The target was the small ribosomal subunit protein eS27 from Nitrososphaeria archaeon, with the sequence MAKKEKILLPKPKSAFYLVECPNCKIQKIVFSHSTINVKCPSCSSILCESTGGKAIIKGNIVRRLDQV
The starting binder was an antibody Fv, its residues numbered sequentially along each chain: VH: QVQLQESGPGLVKPSETLSLTCTVSGGSISSGISSWGWIRQPPGKGLEWIGSILNLEIPDYNPSLKSRVTISVDTSKNQFSLKMNSMTAADTAVYYCARGGSEYDYDSGYLLPNLFDYWGQGTLVTVSS VL: QSALTQPPSVSGAPGQRVAISCTGSSADVGPSGHVHWYQQLPRTAPKLLIYGNSKRASGVPDRFSGSQSGTSASLVITGLQPEDEADYFCQSDDFIPLGTVFGTGTKVTVL

Predicted starting complex, target first:
């Protein structure tokens, strides 16, 4: 069978996370593919670093909030 | 467009339990990431947040009321409910249900779950013997 | 749970400017905090007016504006109209750990 030239690549899944600031314990909902660095509103600690794709979550993930 | 309507008794005896239901129409409570909240207002006074349920799974309550409040959801009826135990005269108020919108704030990078963009009309609950 | 502090009342003549303050801790109202404002006409439910400190909700006239500095937020109404007579509430979306708190409320009277 010589017709299998297409490769289906997994696409990144996006999500919303409930993230706790490790310093002041405020909880905020951040996007997995944030286009900006996300800061704690109380202490300015970085909760999430933007990359250009999947962001790096720096705060403590409390819960993943998916549409169910 | 989303509409909310409170239902339940207008009169509750002291020490009894209040049960209120909010019926959501024009949209599903299962759609999107939203917060579903209860807010009350004593006559002539300000607004007090009672509690909300985030994403149908994470309840959060006003610390001063937490010991006697429960918020629950019935997705099959598109409803959410408030149960408040041990009612007193101080609990006499108009009770509102509201939707906390899933508005994304691009400046901060958060969702704002306590941004109440839709409110019910309110129902007066009087606590009297 | 403590409320955010607002003046009990403010007044102005038609066409004048009024301002309503909303004061709390830096965790509730801070440089990157989120304050929302609601208008409540007599015997009606509150209506969203301003969100995220300064953004107007759909259909809200541009004579309503919001700002935030330090531990304080402000709602300003310019060109005051008779229909602006209402109660106004601030709300913090940055309550620790998760949740919200409303301000004490301000009655605006149009003279």
Every structure here was computed, and every shift in binding was a prediction, not a laboratory measurement.

The first candidate combined three mutations, heavy p.Leu115Tyr, light p.Ile96Asn and light p.Leu98Phe, and was predicted to bind more tightly than the starting design. It became the working design. Heavy residue 115, in CDR-H3, had no steady contact with the target before or after. In CDR-L3, light Ile96 had rested on target Lys25 and Ile26, whereas Asn96 only grazed Ile26; light Leu98 had covered target Leu18 and Gln27, whereas Phe98 kept a slight touch on Gln27. Neighboring light Phe95 now lay against target Ile26, while light Asp94 lost its contact with Pro41. These contacts, more lost than gained, don't explain the improvement, and the three changes were not separated.

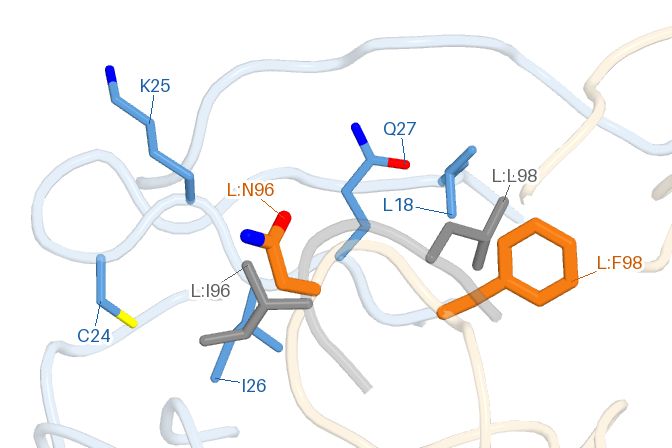
Light p.Ile96Asn and p.Leu98Phe beside target Leu18, Cys24, Lys25, Ile26 and Gln27, with old side chains in gray, new ones in orange and target residues in blue. Each close-up shows one of several predicted models, with close polar atoms joined by dashes; a bond that most other predictions lack is treated as absent in the text.

The next candidate carried one mutation, heavy p.Glu103Tyr, and was computed to be unfavorable. The working design stayed as it was. Residue 103 sits in CDR-H3, and neither Glu nor Tyr made a steady contact with the target there. The differences lay elsewhere: heavy Leu54 gave up target Leu18, and light Pro97 picked it up. Any effect of Tyr103 was therefore probably indirect, perhaps through the shape of the loop, but the contacts don't settle it.

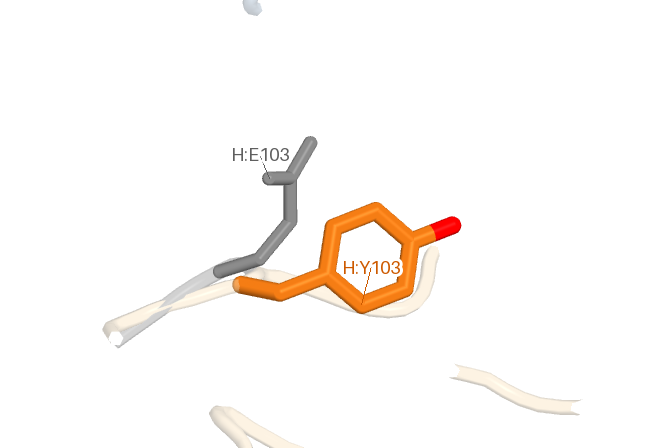
Heavy p.Glu103Tyr, with no target residue close enough to be drawn.

Heavy p.Ile33Ala, heavy p.Leu111Tyr and light p.Ser32Thr came next, together, and were predicted to destabilize the complex by a large margin. They were not kept. In the working design, heavy Ile33 (CDR-H1) lay against target Phe16 and Leu65. Heavy Leu111 (CDR-H3) covered Phe16 and Ile29 and paired with Ile29 backbone to backbone, and light Ser32 (CDR-L1) touched Pro41. The candidate's own docked arrangement could not be modelled reliably, so its new contacts are unknown. Ala is much smaller than Ile and would probably fill the greasy surface around Phe16 and Leu65 less well, though the share of each mutation is unknown.

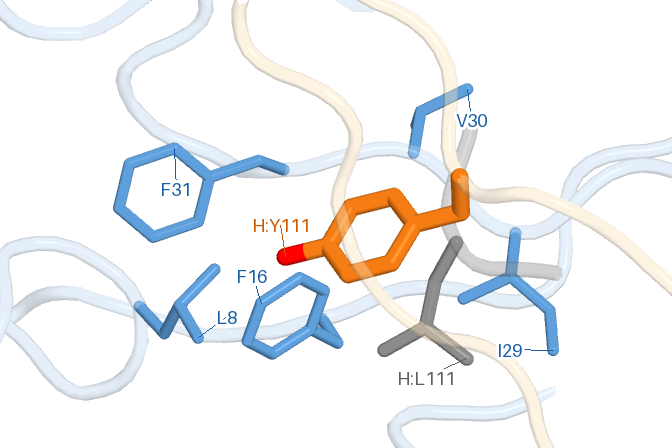
Heavy p.Leu111Tyr, laid onto the earlier design's pose, near target Leu8, Phe16, Ile29, Val30 and Phe31.

Another candidate joined heavy p.Glu57Gly, heavy p.Tyr110Lys and light p.Phe95Tyr, and its modelled interaction got much weaker. The working design was unchanged. Heavy Glu57, in CDR-H2, had formed a salt bridge with target Arg63. Heavy Tyr110, in CDR-H3, had lain across target Lys28, Val38 and Pro41, its side chain hydrogen-bonded to the backbone of Lys39. Light Phe95 had rested on Ile26 and Pro41. No trustworthy placement emerged for the trio. Lys110 would lack Tyr's aromatic surface and bring a positive charge close to Lys28, a likely handicap, but the combination doesn't isolate it.

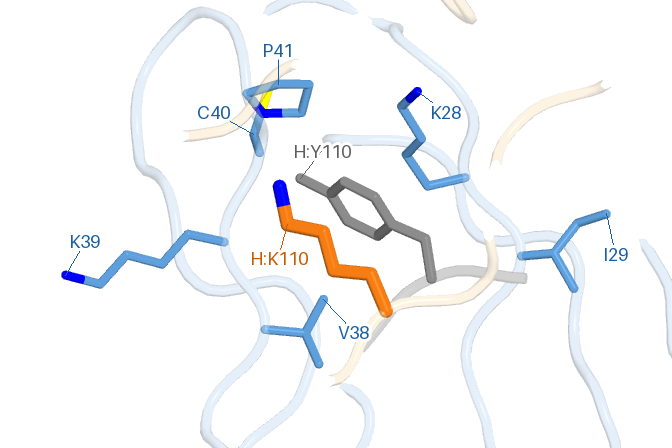
Heavy p.Tyr110Lys, laid onto the earlier design's pose, near target Lys28, Ile29, Val38, Lys39, Cys40 and Pro41.

With heavy p.Tyr104Arg, heavy p.Tyr106Ser and light p.Phe95Trp in one candidate, the complex was predicted to bind far more weakly, and the working design stood. Heavy Tyr104, in CDR-H3, had been in contact with two aromatic target residues, Phe16 and Phe31. Heavy Tyr106 had only brushed Ile36, and light Phe95 had covered Ile26 and Pro41. Again, the new interface could not be placed with confidence. A charged Arg probably suits the two Phe rings less well than Tyr does, but all three mutations remain possible contributors.

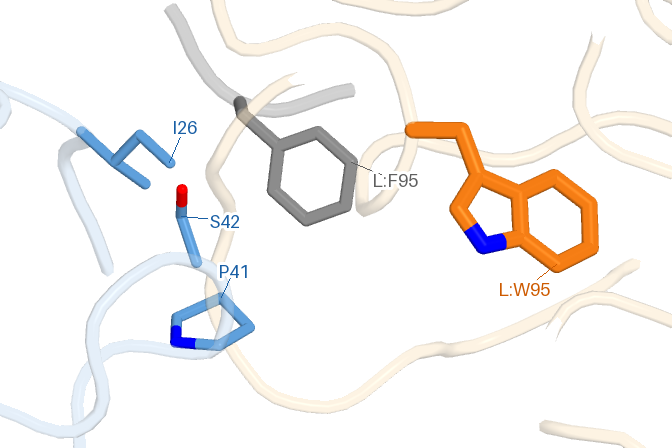
Light p.Phe95Trp, laid onto the earlier design's pose, near target Ile26, Pro41 and Ser42.

Light p.Phe95Leu was then tried alone and was computed to be roughly neutral, so it was not carried forward. Leu95 still lay on target Ile26 but no longer reached Pro41, and heavy Leu54 lost its contact with Leu18. Both side chains are hydrophobic, which may be why the smaller one served about as well at this CDR-L3 position.

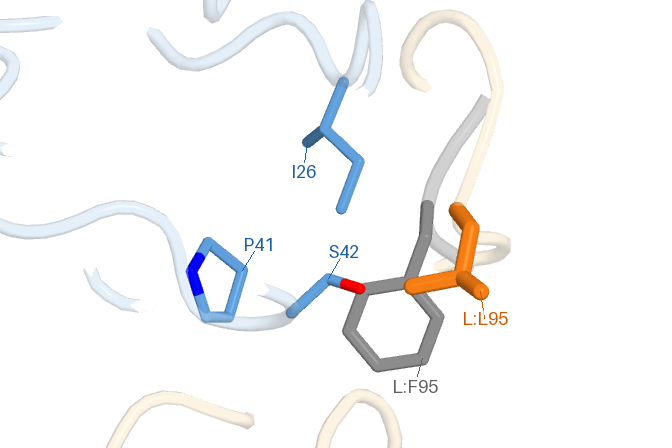
Light p.Phe95Leu as a single mutation, near target Ile26, Pro41 and Ser42.

The same light p.Phe95Leu returned alongside heavy p.Leu56Gly and light p.Ala57Pro, and this set was predicted to stabilize the complex. It became the new working design. Heavy residue 56 (CDR-H2) and light residue 57 (CDR-L2) had no steady target contact in either version. Light Leu95 now just grazed Ile26, and light Phe98 settled on Gln27, while heavy Leu54 lost Leu18 and heavy Asn55 lost Leu65. Since Leu95 alone had been about neutral, the gain probably depended on one or both of the other mutations, by a route the contacts don't show.

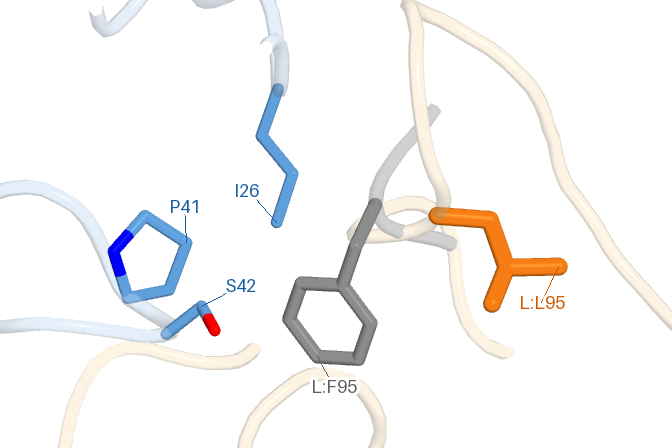
Light p.Phe95Leu, as part of the triple mutant, near target Ile26, Pro41 and Ser42.

In the following candidate, heavy p.Tyr110Ser, heavy p.Pro113Arg and light p.Phe98Ala appeared together. The set was computed to be strongly unfavorable, and the working design was retained. Heavy Tyr110 still spanned Lys28, Val38 and Pro41 and bonded to the Lys39 backbone; heavy Pro113 lay on target Ile29, and light Phe98 on Gln27. The modelled pose of the mutant was too uncertain to read contacts from. Ser is too small to replace the broad ring of Tyr110, a plausible part of the loss, though the other two mutations may have mattered as well.

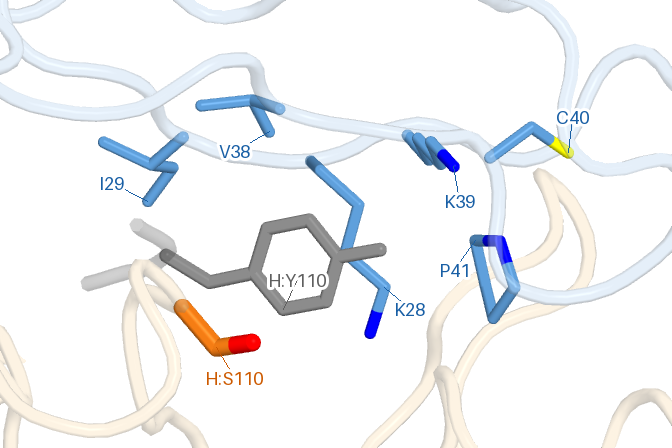
Heavy p.Tyr110Ser, laid onto the earlier design's pose, near target Lys28, Ile29, Val38, Lys39, Cys40 and Pro41.

Heavy p.Leu54Asn, heavy p.Tyr104Trp and light p.Asp93Ser formed the next candidate, which was predicted to bind far more weakly and was set aside. Heavy Leu54, in CDR-H2, had covered target Ile29 and Leu65; heavy Tyr104 had met Phe16 and Phe31. Light Asp93 had bonded to Lys28 twice over, through a backbone hydrogen bond and a side-chain salt bridge. The mutant complex had no dependable model. Ser carries no charge and could not keep the salt bridge, while polar Asn probably suits a hydrophobic patch poorly; which change counted most is unresolved.

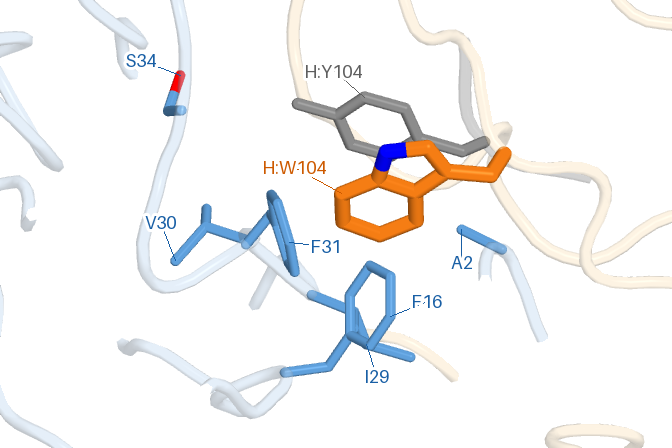
Heavy p.Tyr104Trp, laid onto the earlier design's pose, near target Ala2, Phe16, Ile29, Val30, Phe31 and Ser34.

A candidate with heavy p.Ser102Ala, heavy p.Tyr106Leu and light p.Ser32Arg followed; its modelled interaction got much weaker, and the working design held. Heavy residue 102 touched nothing steadily in either version, and residue 106 only skimmed target Ile36 in both. Light residue 32 changed partners, with Ser on Pro41 giving way to Arg on Ile26, and light Phe98 lost Gln27. These shifts seem too modest to account for so large a drop.

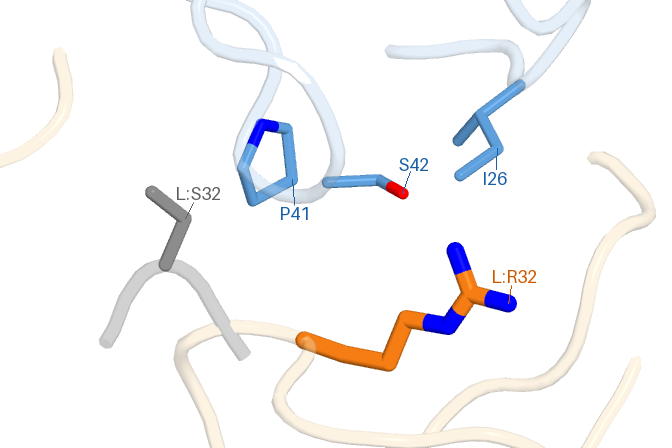
Light p.Ser32Arg, with the old binder laid onto the new pose, near target Ile26, Pro41 and Ser42.

Heavy p.Ser31Phe, heavy p.Leu54Ile and heavy p.Ser102Asp, tested as a set, were predicted to destabilize the complex severely. Nothing was carried forward. Heavy Ser31 and Ser102 had made no steady contact, whereas heavy Leu54 lay on target Ile29 and Leu65. The model gave no reliable new arrangement. Ile is as hydrophobic as Leu but differently shaped, so fit might matter at residue 54; equally, the bulky Phe31 or the charged Asp102 could be responsible.

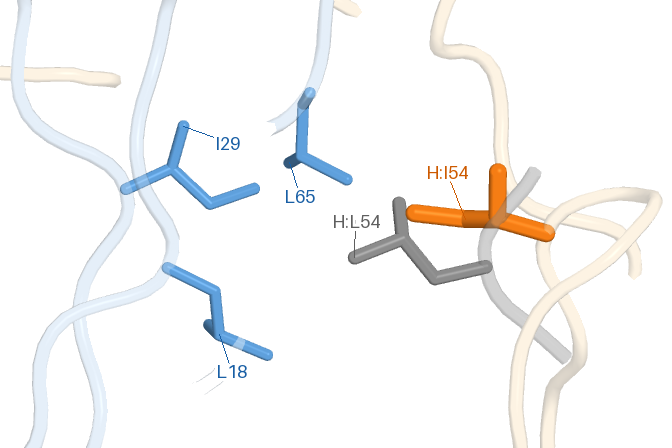
Heavy p.Leu54Ile, laid onto the earlier design's pose, near target Leu18, Ile29 and Leu65.

Heavy p.Tyr104His was examined by itself and was computed to be highly unfavorable, leaving the working design in place. Here the comparison was clean: Tyr104 had contacted both Phe16 and Phe31 of the target, while His104 kept only Phe16. The smaller, more polar ring of His probably covers this aromatic pair less well.

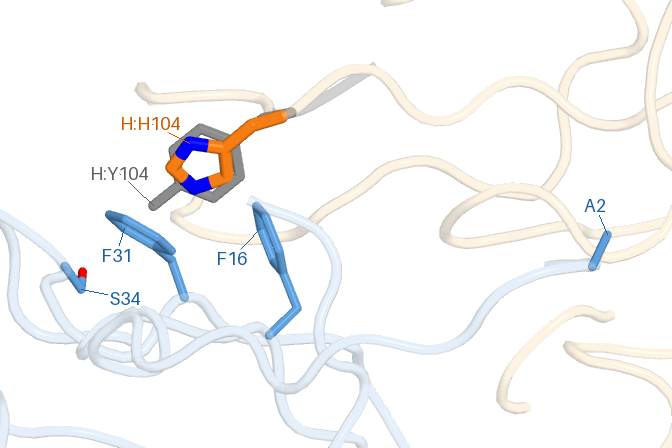
Heavy p.Tyr104His near target Ala2, Phe16, Phe31 and Ser34.

Heavy p.Pro113Val, also a single mutation, was predicted to bind more tightly and was adopted into the working design. Residue 113 lies in CDR-H3, and both Pro and Val rested on target Ile29. Hydrophobic contact was preserved, but the contacts alone don't reveal why Val scored as the better partner.

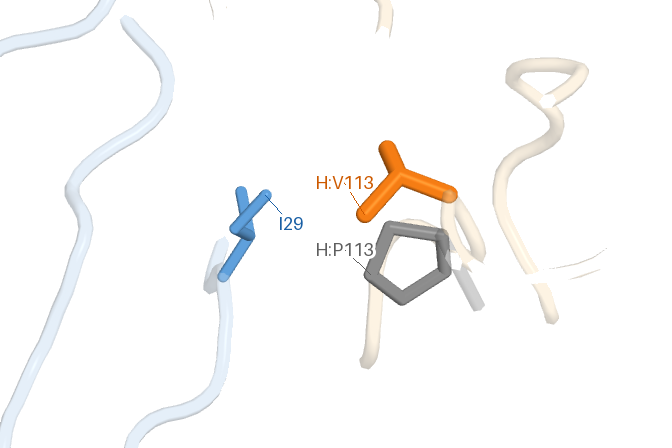
Heavy p.Pro113Val beside target Ile29.

Next came heavy p.Tyr106Asp, heavy p.Leu111Trp and light p.Asp94Thr in one candidate, for which much weaker binding was predicted; the working design remained. Heavy Trp111 kept everything Leu111 had, namely Phe16, Ile29 and the backbone pairing with Ile29. Heavy residue 106 still only skimmed Ile36. Light Asp94, in CDR-L3, had held target Lys28 in a salt bridge and touched Pro41, but Thr94 merely grazed Lys28, and heavy Tyr104 lost Phe16. Loss of the negative charge opposite Lys28 is a likely contributor, though not an isolated one.

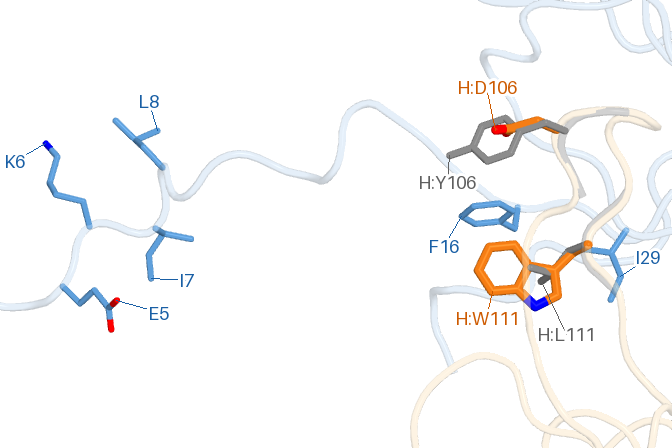
Heavy p.Leu111Trp and p.Tyr106Asp near target Glu5, Lys6, Ile7, Leu8, Phe16 and Ile29.

Heavy p.Gly32Leu, heavy p.Ile58Tyr and heavy p.Tyr110Glu were combined in a further candidate, computed to be strongly unfavorable and not retained. Heavy Gly32 had barely met target Val68, heavy Ile58 had lain on Leu18 and Arg63, and heavy Tyr110 had covered Lys28 and Val38 while bonding to the Lys39 backbone. The mutant's contacts could not be modelled dependably. Glu110 could in principle attract Lys28, yet it lacks the aromatic surface of Tyr, which may matter more here.

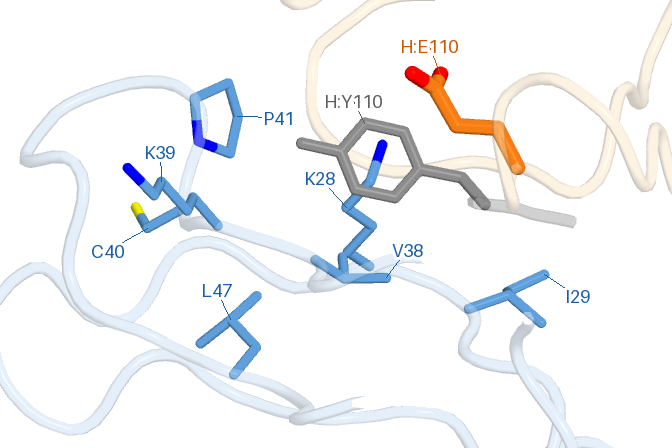
Heavy p.Tyr110Glu near target Lys28, Ile29, Val38, Lys39, Cys40, Pro41 and Leu47.

Heavy p.Glu57Tyr, on its own, left the predicted binding essentially unchanged, and the working design kept Glu57. The salt bridge between Glu57 and target Arg63 was replaced by contact between the Tyr side chain and the same Arg63. An aromatic surface can probably stand in for the opposite charge at this CDR-H2 position.

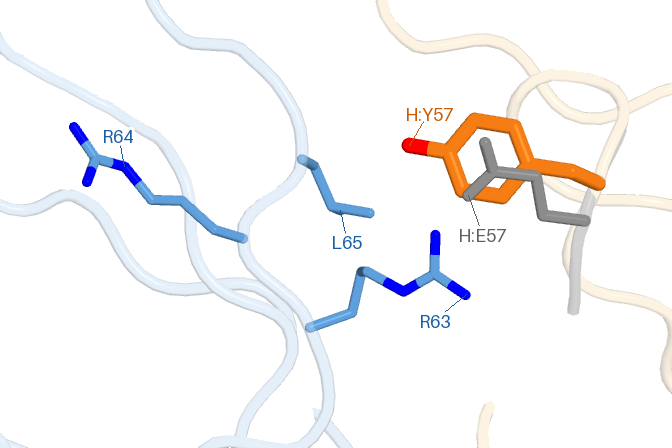
Heavy p.Glu57Tyr near target Arg63, Arg64 and Leu65.

The overall best was the working design that included heavy Val113, predicted to bind far more tightly than the starting antibody; it also carried heavy Gly56 and Tyr115 and light Pro57, Leu95, Asn96 and Phe98: VH: QVQLQESGPGLVKPSETLSLTCTVSGGSISSGISSWGWIRQPPGKGLEWIGSILNGEIPDYNPSLKSRVTISVDTSKNQFSLKMNSMTAADTAVYYCARGGSEYDYDSGYLLVNYFDYWGQGTLVTVSS VL: QSALTQPPSVSGAPGQRVAISCTGSSADVGPSGHVHWYQQLPRTAPKLLIYGNSKRPSGVPDRFSGSQSGTSASLVITGLQPEDEADYFCQSDDLNPFGTVFGTGTKVTVL

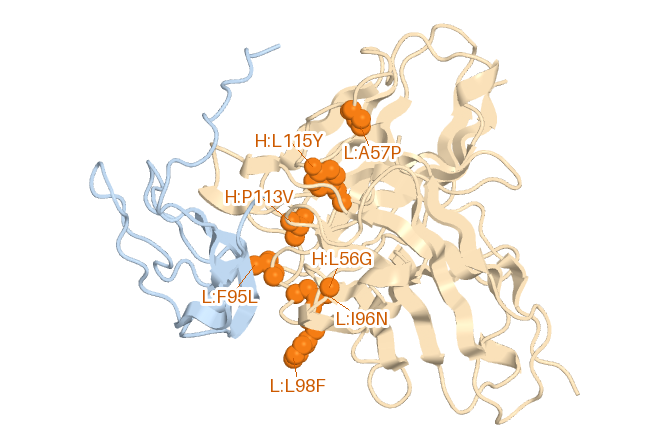
The whole final complex, with the target in pale blue, the binder in pale orange and the side chains that differ from the start as orange spheres.

For this target, the predictions favor a hydrophobic heavy-chain surface flanked by matched charges. Heavy Tyr104 had the clearest support: against target Phe16 and Phe31, even His alone was costly, and Arg and Trp appeared only in failed combinations. Heavy Tyr110 seems to need its ring over Lys28 and Val38 and its bond to the Lys39 backbone; Lys, Ser and Glu all accompanied large losses, though never alone. Heavy Ile33, Leu54, Ile58 and Leu111 supply greasy contacts around Phe16, Leu18, Ile29 and Leu65, and their replacements fared badly only in company, so their individual weight is uncertain. At heavy 113, Val was favored over Pro against Ile29.

Opposite Arg63, heavy residue 57 can apparently be Glu or Tyr. Opposite Lys28, acidic light Asp93 and Asp94 look worth keeping, though their replacements were never tested singly. Light Ser32 is best left beside Pro41 until a single mutation says otherwise, while light 95 accepts Phe or Leu. What the predictions advise against is altering heavy Tyr104, placing Tyr at heavy 103, and, more tentatively, giving up the ring at heavy 110 or the negative charges facing Lys28. Positions without target contact still deserve attention, since changes there accompanied both gains and losses.